# Tuning a nanobody against a MobA-like protein, one side chain at a time

The target was a MobA-like NTP transferase domain-containing protein from an Acidimicrobiia bacterium: MGGRRRGGPRAHHPRLPFLPPGPARDCSHEAPVTAEAAGVLLAGGPSDALGEPVQLVDVGGRPLLERVVERLAWLDPLVVVLGWRAEEILEATDLSGAVVIINYDWEEGIGSSMRTGLDHLSRERIHRPALVTLANLPAIGEEHVRPLLAAHAGGVTLPVYRYDAGYPLLLDRSQWDRFMSRGLDPLDIALAHPEWVTEVRGDEHAPRRIRVPTDIEEALPRFGAA

The starting binder was a nanobody (VHH) of 123 residues: QVQLVETGGGLVQAGGSLRLSCAASGSTSSIESYGWFRQAPGKEREFVATILVIIGKPYYADSVKGRFTISRDNGKNMVYLQMHSLKPEDTAIYYCAASNVIFSRGPRGYDYWGQGTQVTVSS

Structure prediction before any mutation:
């Protein structure tokens, strides 16, 4: 099966129109953008050192996870994988721009959440590449993803920041089984197999992960674009 | 496998009320959400409402918020859509759906579907 799901199927797997996010659209961007990637947002891990669920960190009166989902809503589908304290997070958020799944095996580590997200995409017969990122990397957005899409050559595509490789990862459909079967941190899997990887180099520092309270201010993107 | 059977559709005048029911049977223990979708002639199937099994939290499409209520009878595997203040634009085939995912507004997020029940709202 060549993975060519087209508009016009009956209701089983409709191609949903996806408009790019952002308030500053002009006439040169009026046409709807056909989705170029699916997304897997790994949001199932604990944040004990932070003292609160990172997903619920307040950003302008709203939970961080809602902001991250909005920032990534141009991915189709966007799959959010919850785990640790999922009921509390679900109660406190509206994630209507995404497909939401609970990974009940979240204690096995982030690789189990990766497997959960990719397995869903596989069952839905998604053939577009999967962009994988983390809820504790709220600065990741379209500007980080577009260069990966441009460089994508059927393997794993990832950024190399000023000093280190990092997220997000762009995984061709052919790579998903490799990441599902290993159960490890997806970035570690990719770095152990450089023969799979296309690197996109830049000069910027890696976006900050939110691990402790002092990270929050520095890790947040400028929501509400200028 | 999960089977969903809708009942309660029919003809009703504008401003009227109708209650749809969905009986779920089979291997329902893995179901994380139930939803209602509708499809009007010449239009795509659209989200109406969903209810999360784990916490009972409902979500609604903006077009039905305040007029429709989704609910679930916990021991009976029944899902309901209570519709009030019906309008001609609510005319559609209404589908019950079930999913192994917590939440989706799109039909691709739902694994099991009923056969649908017609709701017709006359002016």

Every structure and outcome here was computed, and none was measured. Residues are numbered sequentially along each chain, rather than by an antibody convention.

The site centred on a target strand running from Val99 to Ile102. Before it came a helix bearing Glu87, Leu90 and Glu91, then a loop from Thr93 to Ala98. The nanobody's third binding loop, CDR3, lay along the strand and formed backbone hydrogen bonds with target Val100. CDR2 covered the helix and the start of the loop, while CDR1 reached target Tyr104.

Each candidate carried one swap and was compared with the parent sequence, meaning the best design up to that point.

## 1. Tyrosine in place of Val101

The candidate with tyrosine in place of Val101, in CDR3, was predicted to bind far less tightly than the parent sequence. Valine had rested against Val99 and Ile101 of the target strand, a small hydrophobic side chain meeting others of its kind. With tyrosine, no reliable binding arrangement emerged. The large ring and its polar hydroxyl probably did not fit this surface, and valine stayed.

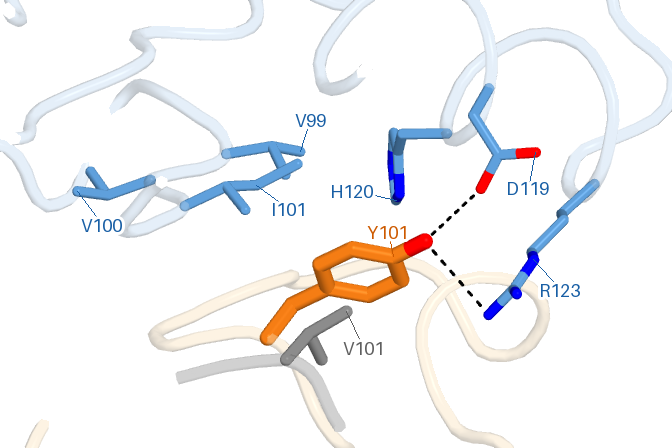
Tyrosine (orange) in place of Val101 (gray), with target residues in blue, including Val99, Ile101 and His120. Each close-up shows one of several predicted models, with close polar atoms joined by dashes; a bond that most other predictions lack is treated as absent in the text.

## 2. Glutamine in place of Asp111

The predicted effect of glutamine in place of Asp111, also in CDR3, was an improvement in binding. The aspartate had held its negative charge near that of target Glu124. Neutral glutamine made no lasting contact with the target, and the nanobody shifted its position. The gain therefore seemed to come from relieving repulsion, which requires no new bond. This candidate became the parent sequence.

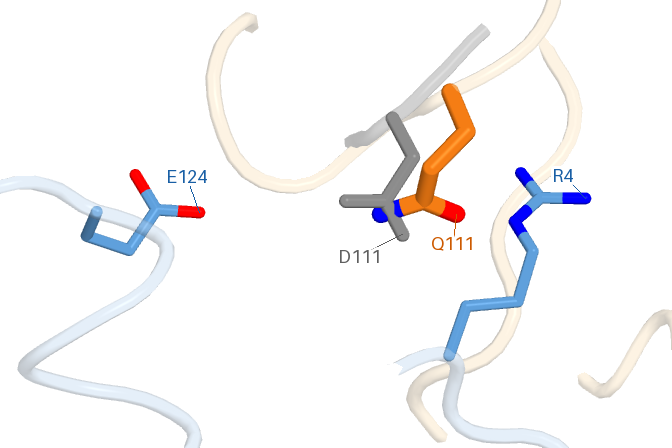
Glutamine in place of Asp111, shown with target Arg4 and Glu124.

## 3. Threonine in place of Glu32

Introduced into CDR1, threonine in place of Glu32 was a large setback for modelled binding. Glutamate had formed a hydrogen bond with target Tyr104, and after the swap the nanobody could not be placed with confidence. Threonine can form hydrogen bonds too, but it is shorter and uncharged, and may have been unable to reach the tyrosine. The swap was dropped.

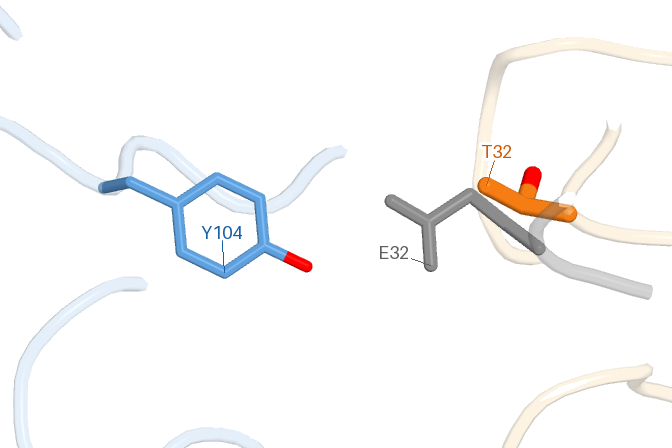
Threonine in place of Glu32, shown with target Tyr104.

## 4. Tyrosine in place of Arg105

Tyrosine in place of Arg105, in CDR3, yielded a much looser binder in the prediction. Arginine had only grazed target Ser96, whereas tyrosine hydrogen-bonded to it and lay against both Ser96 and Gly97. However, the nanobody moved, and its Ile102 lost contact with target Ile101. Accommodating the ring may have cost more along the strand than it gained at the loop, so the parent sequence stood.

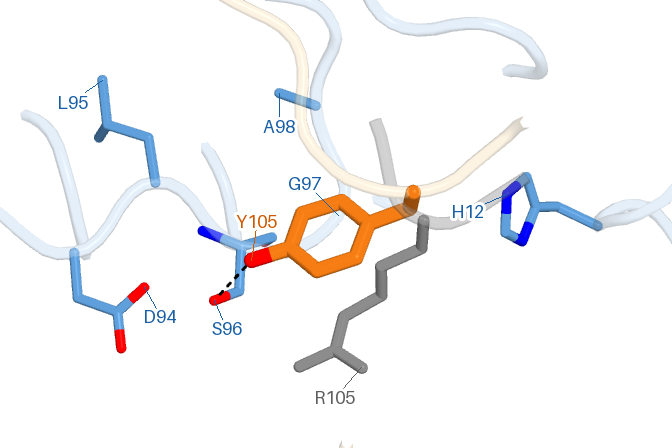
Tyrosine in place of Arg105, shown with target His12 and the loop from Asp94 to Ala98.

## 5. Lysine in place of Ile54

With lysine in place of Ile54, in CDR2, the nanobody was expected to bind less tightly than the parent sequence. Isoleucine had leaned on target Glu87, so a positive charge might have seemed a natural fit. Instead, the lysine hydrogen-bonded to target Tyr104, the binder shifted, and its Ile102 again parted from target Ile101. The new bond apparently did not repay the lost packing, and isoleucine was kept.

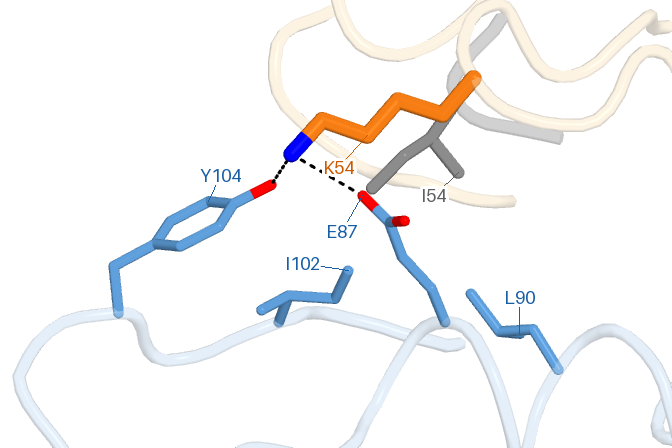
Lysine in place of Ile54, shown with target Glu87, Leu90, Ile102 and Tyr104.

## 6. Leucine in place of Lys57

The computed effect of leucine in place of Lys57, in CDR2, was a large reduction in binding. Lysine had donated hydrogen bonds to the backbone of target Leu90 and Thr93, where the helix gave way to the loop. Helix ends of this kind expose carbonyl oxygens that suit a positively charged amino group. Leucine's side chain had nothing to offer them, which plausibly explained why no dependable complex was found. Lysine remained.

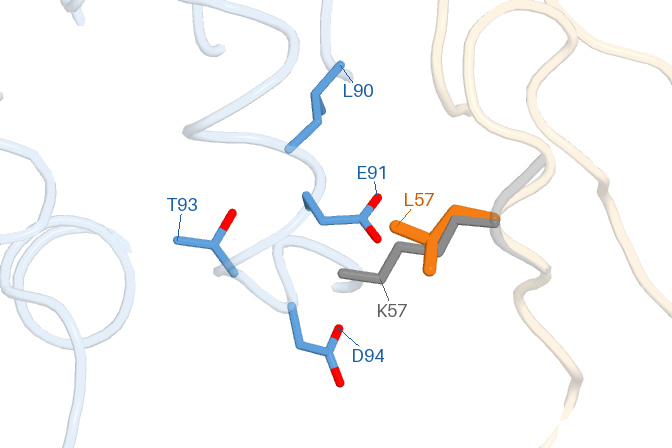
Leucine in place of Lys57, overlaid on the earlier design's pose, with target Leu90, Glu91, Thr93 and Asp94.

## 7. Tyrosine in place of Lys57

At the same position, tyrosine in place of Lys57 was a severe setback for predicted binding. Where lysine had bonded to the backbone of target Leu90 and Thr93, this candidate had no well-defined position at all. Tyrosine's hydroxyl can donate a hydrogen bond, so the result suggested that lysine's charge or flexible reach mattered as well. The swap was not carried forward.

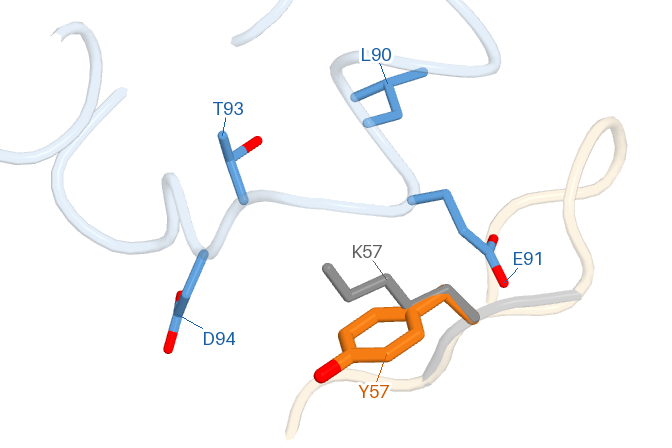
Tyrosine in place of Lys57, overlaid on the earlier design's pose, with target Leu90, Glu91, Thr93 and Asp94.

## 8. Tryptophan in place of Phe103

Tryptophan in place of Phe103, in CDR3, gave a binder modelled as far looser than the parent sequence. Phenylalanine had nestled against target Ser96 and Val100 while its backbone hydrogen-bonded to that of Val100. The tryptophan candidate could not be reliably positioned. Its bulkier double ring may have crowded the site and disturbed the backbone pairing, and the swap was discarded.

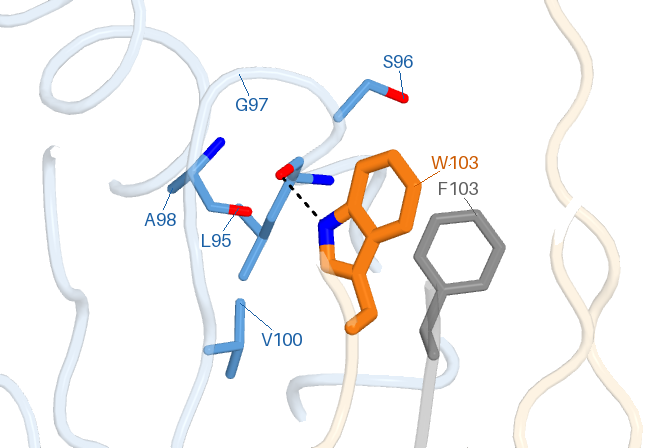
Tryptophan in place of Phe103, shown with target Leu95 through Ala98 and Val100.

## 9. Alanine in place of Ile54

The candidate carrying alanine in place of Ile54 was predicted to bind much less tightly. This cut the CDR2 side chain that had touched target Glu87 down to a methyl group, and no convincing arrangement remained. Lysine had been less damaging here, perhaps because its long carbon chain preserved some of the missing bulk. Isoleucine again stayed.

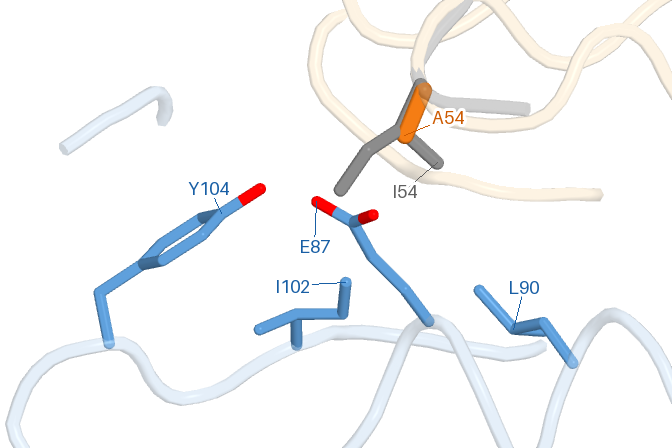
Alanine in place of Ile54, overlaid on the earlier design's pose, with target Glu87, Leu90, Ile102 and Tyr104.

## 10. Glutamine in place of Arg105

Judged against the parent sequence, glutamine in place of Arg105 brought a large improvement in computed binding. Arginine had scarcely met target Ser96. With the nanobody repositioned, glutamine sat against that serine and hydrogen-bonded both to it and to the backbone of target Gly97. A slim, neutral amide seemed to suit this loop better than a long charged chain or a tyrosine ring. Gln105 joined Gln111 in the new parent sequence.

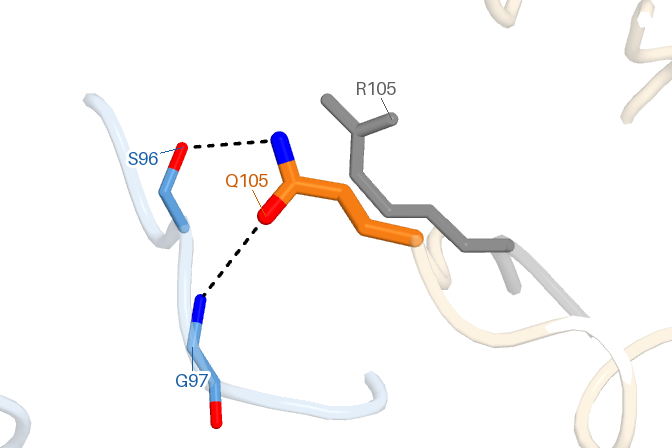
Glutamine in place of Arg105, shown with target Ser96 and Gly97.

## 11. Glutamine in place of Tyr59

Introduced into CDR2, glutamine in place of Tyr59 set predicted binding back sharply. Tyrosine had lain against target Asp94 and hydrogen-bonded to the backbone of Thr93, while glutamine merely brushed Asp94, Leu95 and Ser96. The binder also moved, and its Gln105 lost the hydrogen bonds to target Ser96 and Gly97. The ring probably helped to seat the nanobody along the whole loop, and it was retained.

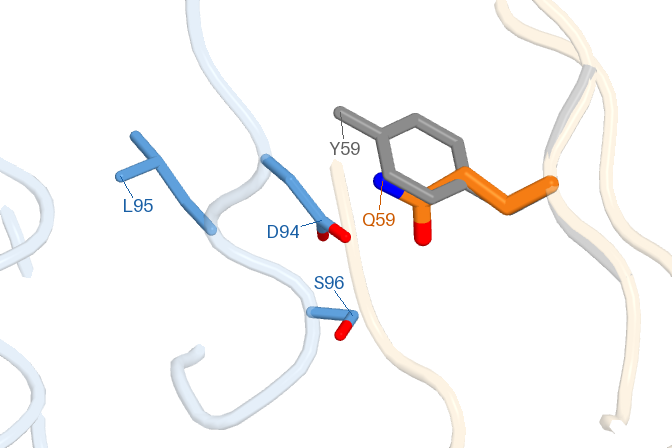
Glutamine in place of Tyr59, with the old binder overlaid on the new pose beside target Asp94, Leu95 and Ser96.

## 12. Leucine in place of Lys57, alongside Gln105

Leucine in place of Lys57, applied to the updated parent sequence, yielded a far looser binder in the prediction. Lysine had by now been bonding to the backbone of target Glu91 as well as Leu90 and Thr93. With leucine, the placement of the nanobody was once more uncertain. The gain at Gln105 evidently could not compensate for losing this anchor, so lysine stayed.

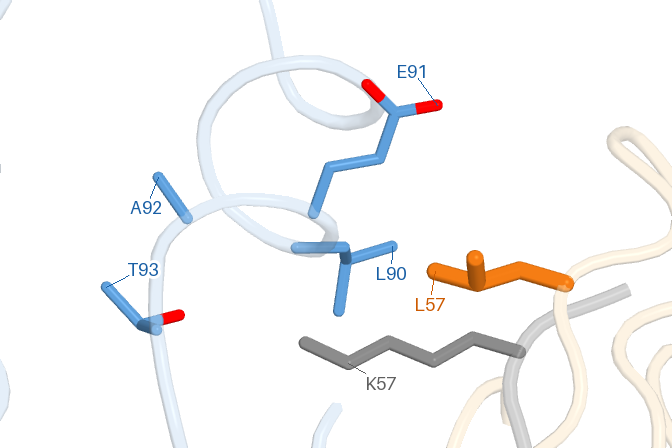
Leucine in place of Lys57, shown with target Leu90, Glu91, Ala92 and Thr93.

## 13. Leucine in place of Gln105

The variant with leucine in place of Gln105 was expected to bind far less tightly than the parent sequence. Leucine still touched target Ser96 but could not reproduce the hydrogen bonds to Ser96 and Gly97. The nanobody shifted, and its Tyr59 lost the bond to the backbone of target Thr93. Because leucine and glutamine are similar in size, the comparison pointed to the polar amide as the useful feature. Glutamine was kept.

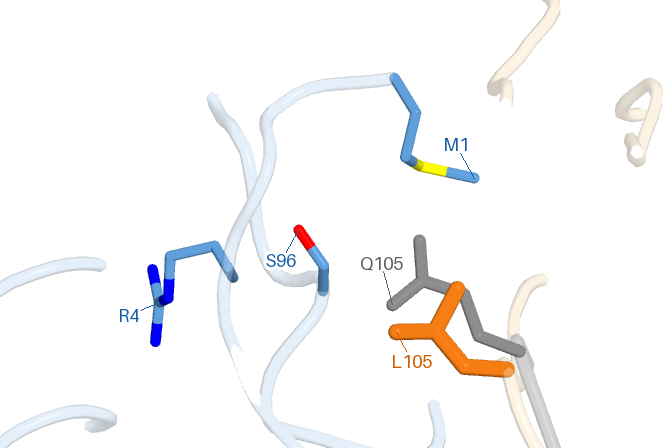
Leucine in place of Gln105, with the old binder overlaid on the new pose and target Met1, Arg4 and Ser96 shown.

## 14. Methionine in place of Phe103

The modelled effect of methionine in place of Phe103 was an improvement in binding. Methionine preserved phenylalanine's contacts with target Leu95 and Val100, including the backbone hydrogen bond to Val100, but gave up the contact with Ser96. As the nanobody resettled, its Tyr59 gained a hydrogen bond to the backbone of target Leu95. A flexible hydrophobic chain may have fitted more easily than a ring, consistent with the result for tryptophan. The swap was adopted.

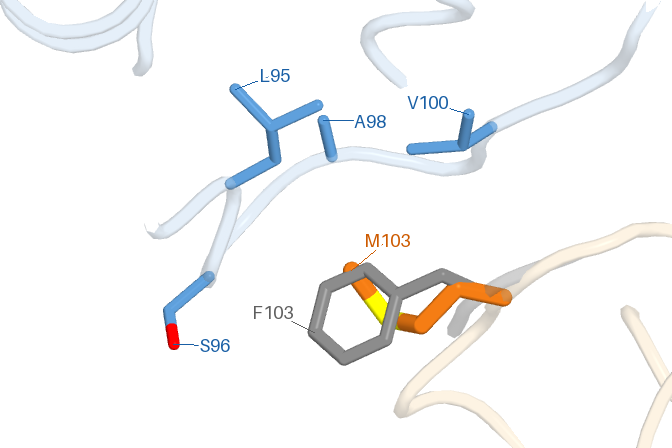
Methionine in place of Phe103, shown with target Leu95, Ser96, Ala98 and Val100.

## What this target wants from a binder

Candidate 14 was the best design overall, combining Met103, Gln105 and Gln111, all in CDR3. It was predicted to bind far better than the starting nanobody, and its interface was modelled with confidence.

Its sequence was: QVQLVETGGGLVQAGGSLRLSCAASGSTSSIESYGWFRQAPGKEREFVATILVIIGKPYYADSVKGRFTISRDNGKNMVYLQMHSLKPEDTAIYYCAASNVIMSQGPRGYQYWGQGTQVTVSS

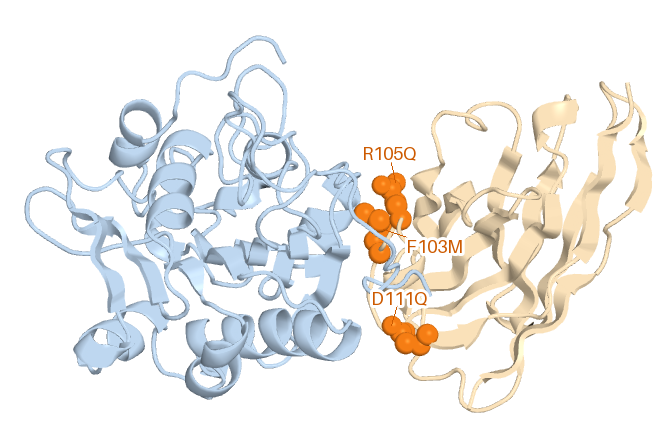
The whole final complex, with the target in pale blue, the binder in pale orange and the side chains that differ from the start as orange spheres.

Along the target strand, the predictions favored hydrophobic side chains of modest size. The binder's Val101, Ile102 and Met103 supplied the packing, with Ile102 and Met103 also pairing their backbones with target Val100. At the helix, they favored the bulk of binder Ile54 and the amino group of Lys57, which bonded to exposed backbone. Binder Ile55 also lay on the helix but, like Ile102, was never varied.

At the target loop, the preferred partners were tyrosine at binder position 59 and glutamine at 105. These appeared to support each other, since replacing either cost the other its hydrogen bonding. Neutral glutamine was favored over aspartate at 111, near target Glu124. Glutamate was preferred to threonine at 32, although its bond to target Tyr104 was not among the final contacts.

The predictions argued against large rings at binder positions 101 and 105, a bigger ring at 103, a tiny or positively charged side chain at 54, and leucine where polar groups had bonded to the target's backbone. They also favored judging a swap across the whole interface, because a new hydrogen bond could come with lost packing elsewhere.